User: A phenylalanine on one of the target's strands has several of my minibinder's hydrophobic side chains gathered around it. The target is a probable bacterial nicotinate-nucleotide adenylyltransferase.

Target sequence: MKIGILGGTFNPIHNGHLHIAEEVLRCCGLDQVWFMPTCRPPHKQLADEVSFADRLAMVEAAVAETPHFFASDLEGQRGGTSYSVETLQQLCQQYPEHQFYFIMGLDSFQDIGSWKEYQKIFSLAHLIVTARPGFSGSLRELLPVDIANCFCYDAESENLRHRDGFSIISITHTCRDVSSTDVRQKLIDGRDVDAFIPPAVNEYIRRHGLYQKD

Starting binder: SYLDFMTPRNRELFFEQLERAIGEENAEELMRRFAARFGGKSSQSAPLKVVRLKEYLSTSPKPTLEEALAIIQ

Here is the predicted structure of the unmutated complex.
């Protein structure tokens, strides 16, 4: 099966995440999208940071009634610092019959050269790079030079194809102006978030007293 | 297990969705037959059947055990 992996902190998951996953599923012909919360978010968060268990539970609530979407606790099972190469290696070991499509934004793709063992990603999975409308740049020019030479443009698919057979796929998505930071700030301020997060996520947040002052 | 691609909580929420749609007894019977068919080695087929069941539940105004059983065949 063709499986999209949408990694993130999901603090909280919001309608922007779900919208990107829906467009990617349709445009790339994926069978499923797995939403995978990171185990260890950046340490610069406040002392009352939302736990991995709460972030996973919100993802589970968000995707429960969407047929093609599933939560994954894979990084929580492993523990420690989350590295995309290690996650992809474990997925390929557990599910050798699946084709994995790692989903990332353009800003993450521009920074791919800083990722641990990033060269190995292209022996493990396809990449789906989501860009806002109006992006007209070349994804190949954003790659580190050492791996850019391993790719060629496939005019039929309009994708970059690695010599090992994995592709980089560009998707222009309809922008949803939603961020987890804005959602958290709205919740701290006591403002309504119904337009930005699923009702089940908002219910979880209220029940567990998340993102509150004090 | 044949549902290992789902978290324990996602499986629980899926079962609750079935119970709401077709009732507790029918949801239990469906899951017994699901387990009997896929509980061995057919992990690739089980994820697809979960998707088709969830699609059926989201689009059918009156879900039935008979139609749900036909989906998992």
């Amino acid at each position: 099966m063709k499986i999209g992996i949408l990694g993130g902190t999901f603090n909280p998951i919001h309608n922007g995440h779900l919208h990107i996953a829906e467009e990617v599923l349709r445009c790339c012909g994926l069978d499923q999208v797995w939403f995978m919360p990171t185990c260890r978010p950046p340490h610069k968060q406040l002392a009352d940071e939302v736990s991995f268990a709460d972030r996973l539970a919100m993802v589970e609530a968000a995707v429960a009634e969407t047929p093609h979407f599933f939560a994954s606790d894979l990084e929580g099972q492993r523990g420690g610092t989350s590295y995309s190469v290690e996650t992809l290696q474990q997925l390929c070991q557990q599910y050798p019959e699946h084709q994995f499509y790692f989903i990332m934004g353009l800003d993450s793709f521009q920074d791919i050269g800083s990722w641990k063992e990033y060269q190995k990603i292209f022996s493990l999975a396809h990449l789906i790079v989501t860009a806002r409308p109006g992006f007209s740049g070349s994804l190949r020019e954003l790659l580190p030079v050492d791996i850019a030479n391993c790719f060629c443009y496939d005019a039929e698919s309009e994708n970059l194809r690695h010599r090992d057979g994995f592709s980089i796929i560009s998707i222009t998505h309809t922008c949803r102006d939603v961020s987890s930071t804005d959602v958290r700030q709205k919740l701290i301020d006591g403002r309504d978030v119904d337009a930005f997060i699923p009702p089940a996520v908002n219910e979880y947040i209220r029940r567990h007293g998340l993102y509150q002052k004090d | 297990s044949y549902l290992d691609f789902m978290t324990p909580r996602n499986r629980e929420l899926f079962f609750e969705q079935l119970e709401r749609a077709i009732g507790e007894e029918n949801a239990e019977e469906l899951m017994r037959r699901f387990a009997a068919r896929f509980g061995g080695k057919s992990s690739q087929s089980a994820p697809l059947k979960v998707v088709r069941l969830k699609e059926y539940l989201s689009t059918s105004p009156k879900p039935t055990l008979e139609e749900a059983l036909a989906i998992i065949q």

How do the two fit together?

Reply: That residue is target Phe70, and the binder meets it with Phe5 and Met6 from an early loop, and Val50 and Val51 from helix 3. Binder helix 1 runs past target Glu60, Ala64 and Glu65. All structures here are computed, and changes in binding are judged by a prediction model's rating of the interface, not by experiment. Each trial mutates the best design so far, called the template.

User: What does D4P do?

Reply: Predicted affinity falls, so the starting design remains the template. Binder Asp4, in the early loop, only grazes target Tyr95, yet with proline the binder cannot be placed reliably. So faint a contact explains little, though proline may restrict the loop's shape.

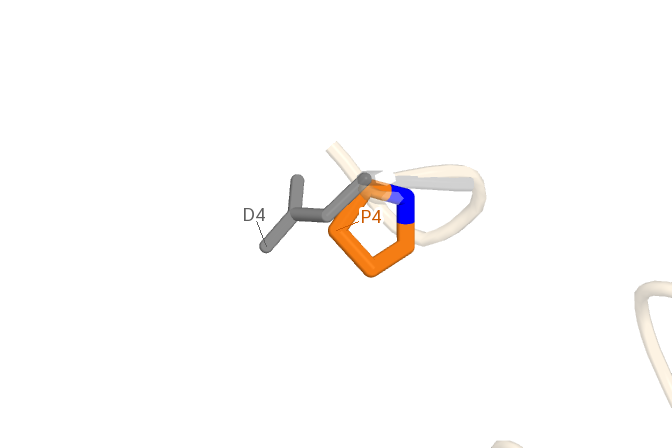
D4P, with the old side chain gray and the new one orange; target residues, blue in close-ups, are too distant to appear here. The close-ups each come from a single predicted structure, whose polar contacts are dashed; a bond that most other predictions lack is treated as absent in the text.

User: And L48R, in helix 3?

Reply: It is predicted to be beneficial and enters the template. Leucine hardly reaches target Met1, whereas arginine rests against it, probably because its longer side chain spans the gap.

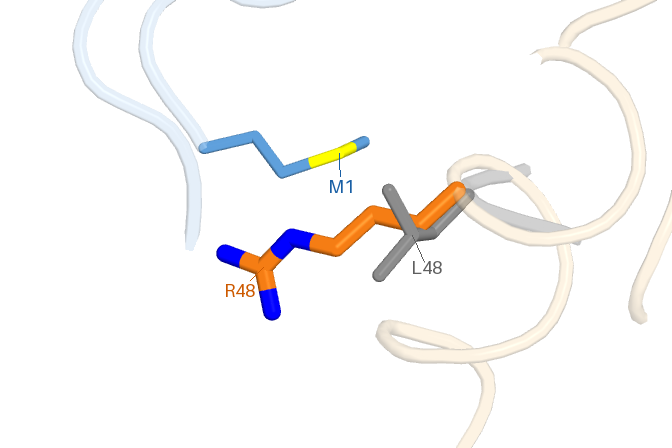
L48R beside target Met1.

User: What about K54I, on the same helix?

Reply: Computed binding goes down sharply, and the template keeps Lys54. The lysine hydrogen-bonds to the backbone of target Ala64 and Thr66 and leans on Pro67, while the variant has no dependable binding pose. Isoleucine lacks an amino group to offer backbone carbonyls, which likely removes an anchor.

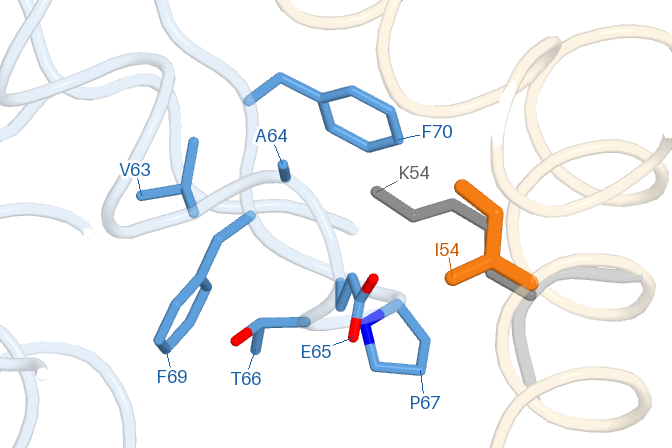
K54I laid onto the earlier pose, with target Ala64, Thr66, Pro67 and their neighbours.

User: How does T7F fare in the early loop?

Reply: It is far inferior by the score and is dropped. Binder Thr7 hydrogen-bonds to target Glu60 and fits against Ala71, Ser72 and Asp73. With phenylalanine, no convincing complex emerges. The ring cannot supply that hydrogen bond and may also be too bulky.

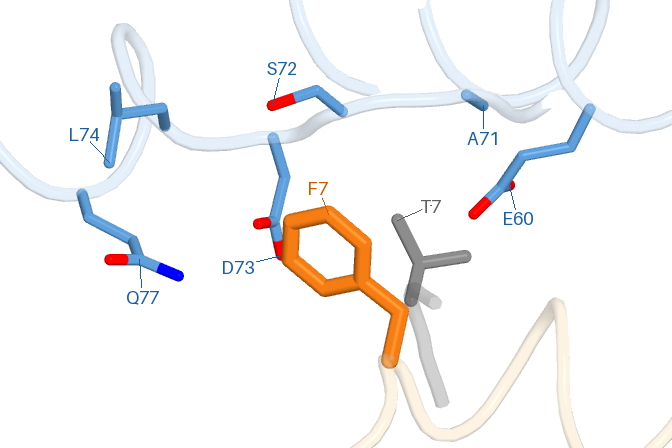
T7F laid onto the earlier pose, near target residues including Glu60, Ala71, Ser72 and Asp73.

User: What happens with Q17R, in helix 1?

Reply: Predicted affinity rises, and Arg17 is carried forward. Glutamine only brushes target Ala64 and Glu65, but arginine lies against Glu65, where its positive charge plausibly helps. Binder Asn10 also gains packing and a hydrogen bond to the backbone at target Glu60, and binder Lys54 shifts a backbone hydrogen bond from target Ala64 to Phe69.

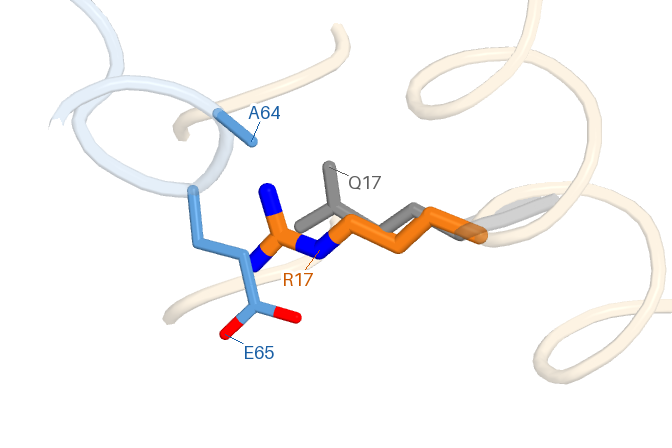
Q17R with target Ala64 and Glu65.

User: And P47S, in helix 3?

Reply: Predicted affinity increases greatly, so the template takes Ser47. Proline sits against target Met1, whereas serine hydrogen-bonds to target Gln32, something proline's side chain cannot do. Binder Asp4 now packs against and hydrogen-bonds to target Tyr95, and binder Gln44 reaches target His98. In exchange, binder Arg48 loses a salt bridge to target Asp31, and binder Lys54 comes off target Phe70. The small polar residue seems to let the binder settle differently.

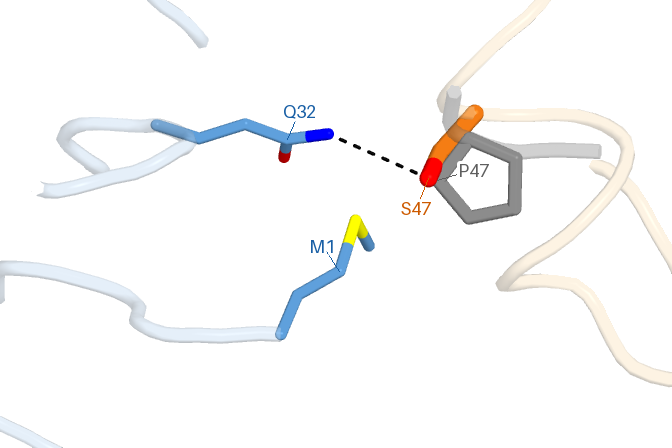
P47S with target Met1 and Gln32.

User: What if R17H, Q44F and S47H come together?

Reply: The combination is predicted to be strongly deleterious, and none of it is kept. Binder His17 touches target Glu65, as arginine does. In helix 3, Phe44 retains glutamine's contacts with target Met1 and His98 but not Glu97. Binder His47 still hydrogen-bonds to target Gln32 and adds packing there and on Met1 and Trp34. Meanwhile, binder Asp4 loses its hydrogen bond to target Tyr95, and binder Arg48 leaves target Met1. The larger rings may displace their neighbours, but this trial cannot assign blame to one mutation.

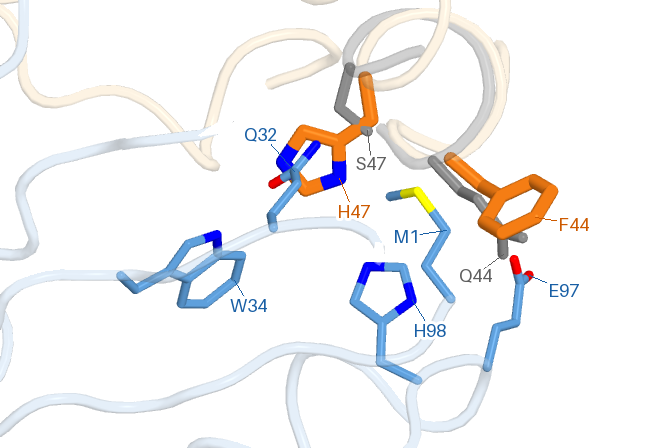
Q44F and S47H with target Met1, Gln32, Trp34, Glu97 and His98.

User: How about N10S, A21G and S58A together?

Reply: Computed binding goes up, and all three join the template. In helix 1, Asn10 hydrogen-bonds to the backbone of target Glu60 and Ala71, which serine merely skims. Binder position 21 has no lasting target contact either way, and Ala58 in helix 3 gives up serine's faint touch on target Glu65 and Pro67. However, target Glu65 gains a salt bridge from binder Arg17 and packing from binder Lys54. Those gains may outweigh the lost bonds, though no single mutation can take the credit.

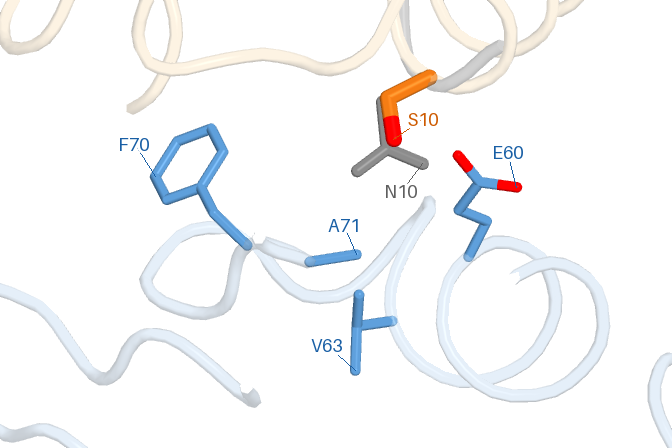
N10S with target Glu60, Val63, Phe70 and Ala71.

User: What does S42R do?

Reply: It is predicted to be neutral, so Ser42 stays. From this binder loop, serine and arginine alike make only glancing contact with target Glu97. An opposite charge nearby apparently adds little when no steady pair forms.

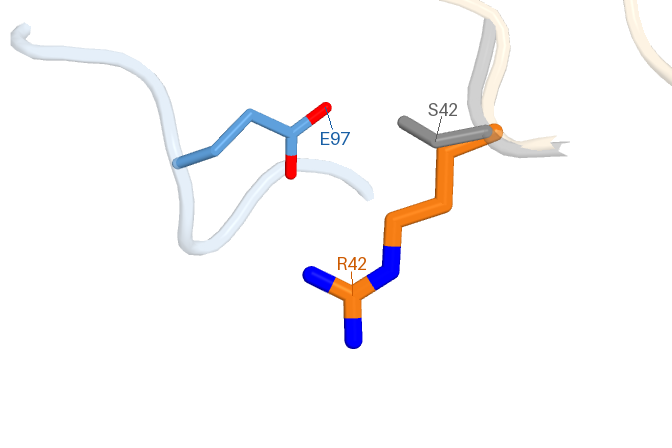
S42R near target Glu97.

User: And L13R, in helix 1?

Reply: Predicted affinity decreases, leaving the template unchanged. Binder Leu13 nestles against target Glu60 and Ala64, while arginine contacts Ala61 instead. Binder Arg9 gains a salt bridge to target Glu60, but binder Lys54 stops packing against target Glu65. Leucine's nonpolar shape probably fits this stretch of target helix better.

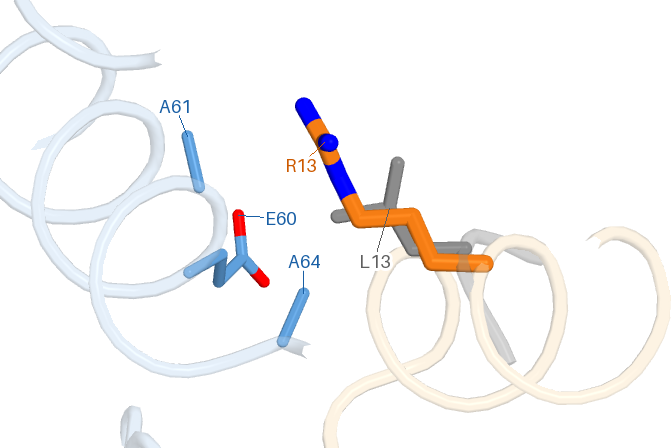
L13R with target Glu60, Ala61 and Ala64.

User: What about R17H alone?

Reply: Computed binding is essentially unchanged, and the template retains Arg17. Histidine still lies against target Glu65, although the salt bridge disappears, as does binder Lys54's packing there. This suggests that contact matters more than charge at position 17. It also points to Q44F or S47H in the earlier combination, though that trial has a different template.

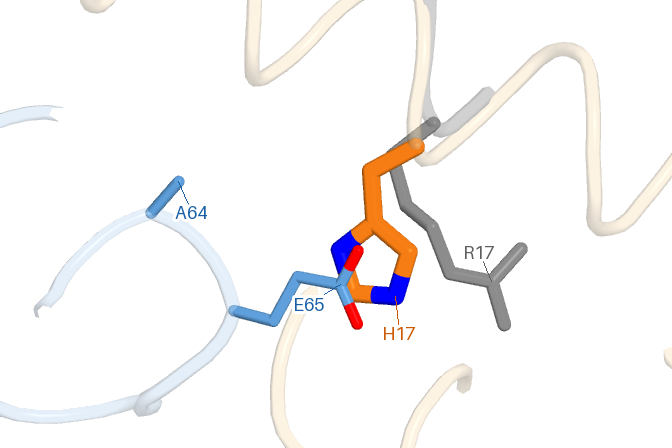
R17H with target Ala64 and Glu65.

User: How does E55L fare in helix 3?

Reply: It is inferior by the score and is set aside. Binder Glu55 rests on target Pro67 and hydrogen-bonds to His68. With leucine, the binder adopts a different pose, in which the new side chain meets target Trp34, Phe70 and Ser72. The polar bond may help specify where the helix sits, while leucine favors the aromatic patch.

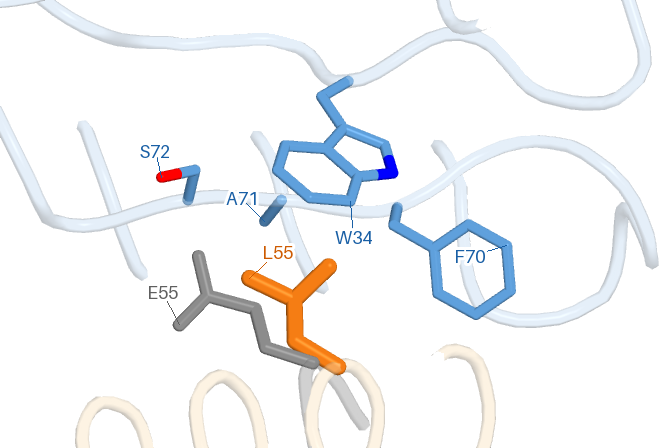
E55L with the old binder laid onto the new pose, beside target Trp34, Phe70, Ala71 and Ser72.

User: What happens with L13D?

Reply: Predicted affinity falls steeply, so Leu13 remains. Aspartate loses leucine's packing against target Glu60 and Ala64 and finds no stable partner. Binder Arg17 gains a hydrogen bond to target Ala64's backbone, but target Glu65 loses its salt bridge with binder Arg20 and its packing with binder Lys54. Both charged replacements thus forfeit leucine's contacts, and aspartate may also be repelled by the target's glutamates.

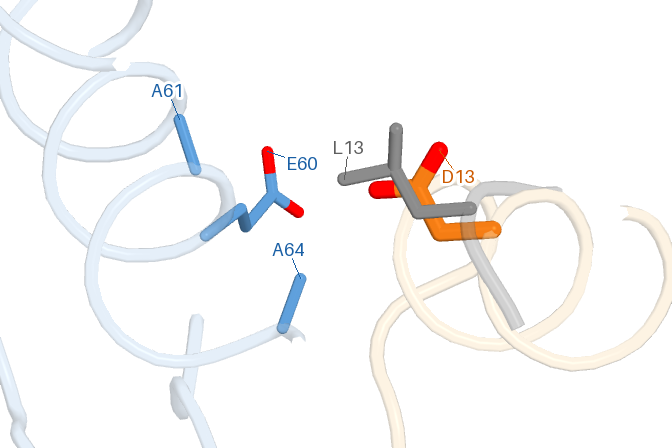
L13D with target Glu60, Ala61 and Ala64.

User: And S10H, Q44I and R48M together?

Reply: Computed binding goes down a long way, and the template stands. Beforehand, binder Ser10 lightly touches target Glu60 and Ala71, binder Gln44 lies against target Met1, Glu97 and His98, and binder Arg48 also meets Met1. The variant's placement is too uncertain to read new contacts from, so the cause is unresolved.

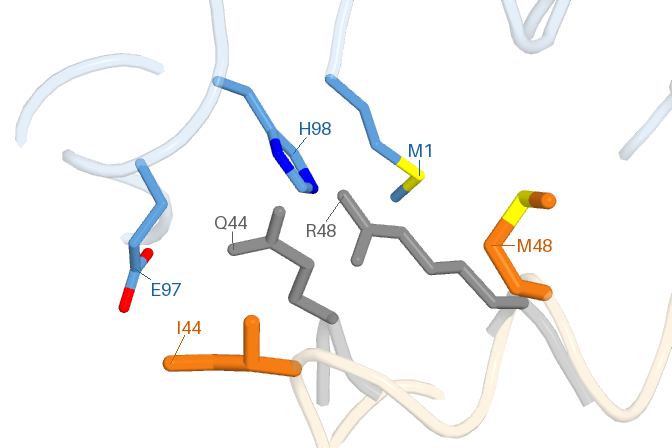
Q44I and R48M laid onto the earlier pose, with target Met1, Glu97 and His98.

User: What does S47P do in this template?

Reply: The reversal is predicted to be deleterious, and Ser47 is retained. Proline trades the hydrogen bond to target Gln32 for contact with Met1, and binder Asp4 loses its hold on target Gln94 and Tyr95. Binder Gln44 gains a hydrogen bond to target Met1's backbone, while binder Arg48 and Lys54 regain target Asp31 and Phe70 respectively, apparently without compensating. The swap in both directions suggests that position 47 influences how the early loop sits.

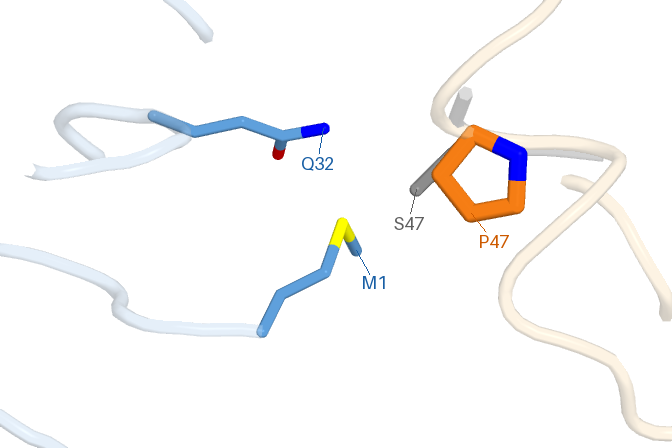
S47P with target Met1 and Gln32.

User: How about T7I?

Reply: Predicted affinity decreases sharply, and Thr7 stays. Isoleucine keeps threonine's packing against target Ser72 and Asp73 and adds Leu56 and Ala71, but loses the hydrogen bond to Glu60. Binder Ser10 picks up a bond to that glutamate, while binder Lys54 slips off target Glu65. Since isoleucine and phenylalanine both fare badly here, threonine's hydroxyl, its small size or both probably matter.

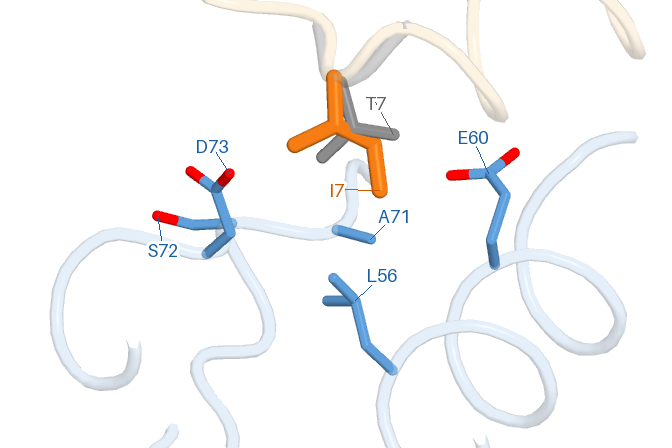
T7I with target Leu56, Glu60, Ala71, Ser72 and Asp73.

User: Which design comes out best overall?

Reply: The template carrying N10S, Q17R, A21G, P47S, L48R and S58A. It is far superior to the start by the score, and its interface is predicted with confidence.

Final binder: SYLDFMTPRSRELFFERLERGIGEENAEELMRRFAARFGGKSSQSASRKVVRLKEYLATSPKPTLEEALAIIQ

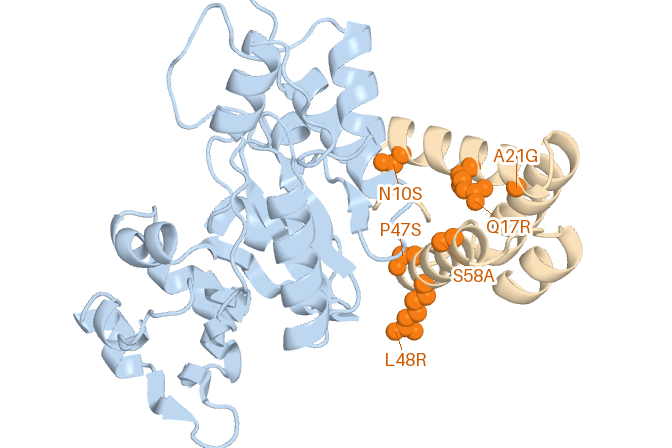
The whole final complex, with the target pale blue, the binder pale orange and side chains that differ from the start as orange spheres.

User: So what does this target want from a binder?

Reply: The predictions favor a hydrophobic centre surrounded by well-placed polar groups. Binder Phe5, Met6, Val50 and Val51 cover target Phe70, although no trial tests them. Around them, the favored binder residues are Thr7 for target Glu60, Ser47 for target Gln32, Lys54 for the backbone of target Thr66 and Phe69, and Glu55 for target His68, all making hydrogen bonds. Binder Asp4 adds bonds to target Gln94 and Tyr95, and the long Arg48 reaches target Met1.

Along helix 1, the predictions favor nonpolar Leu13 against target Glu60 and Ala64, and a residue at 17 that reaches target Glu65, either arginine or histidine. Binder Arg20 pairs with the same glutamate.

They disfavor proline at binder positions 4 and 47, charge at 13, and hydrophobic replacements at 7, 54 and 55. In these models, extra packing does not make up for losing a well-placed polar side chain.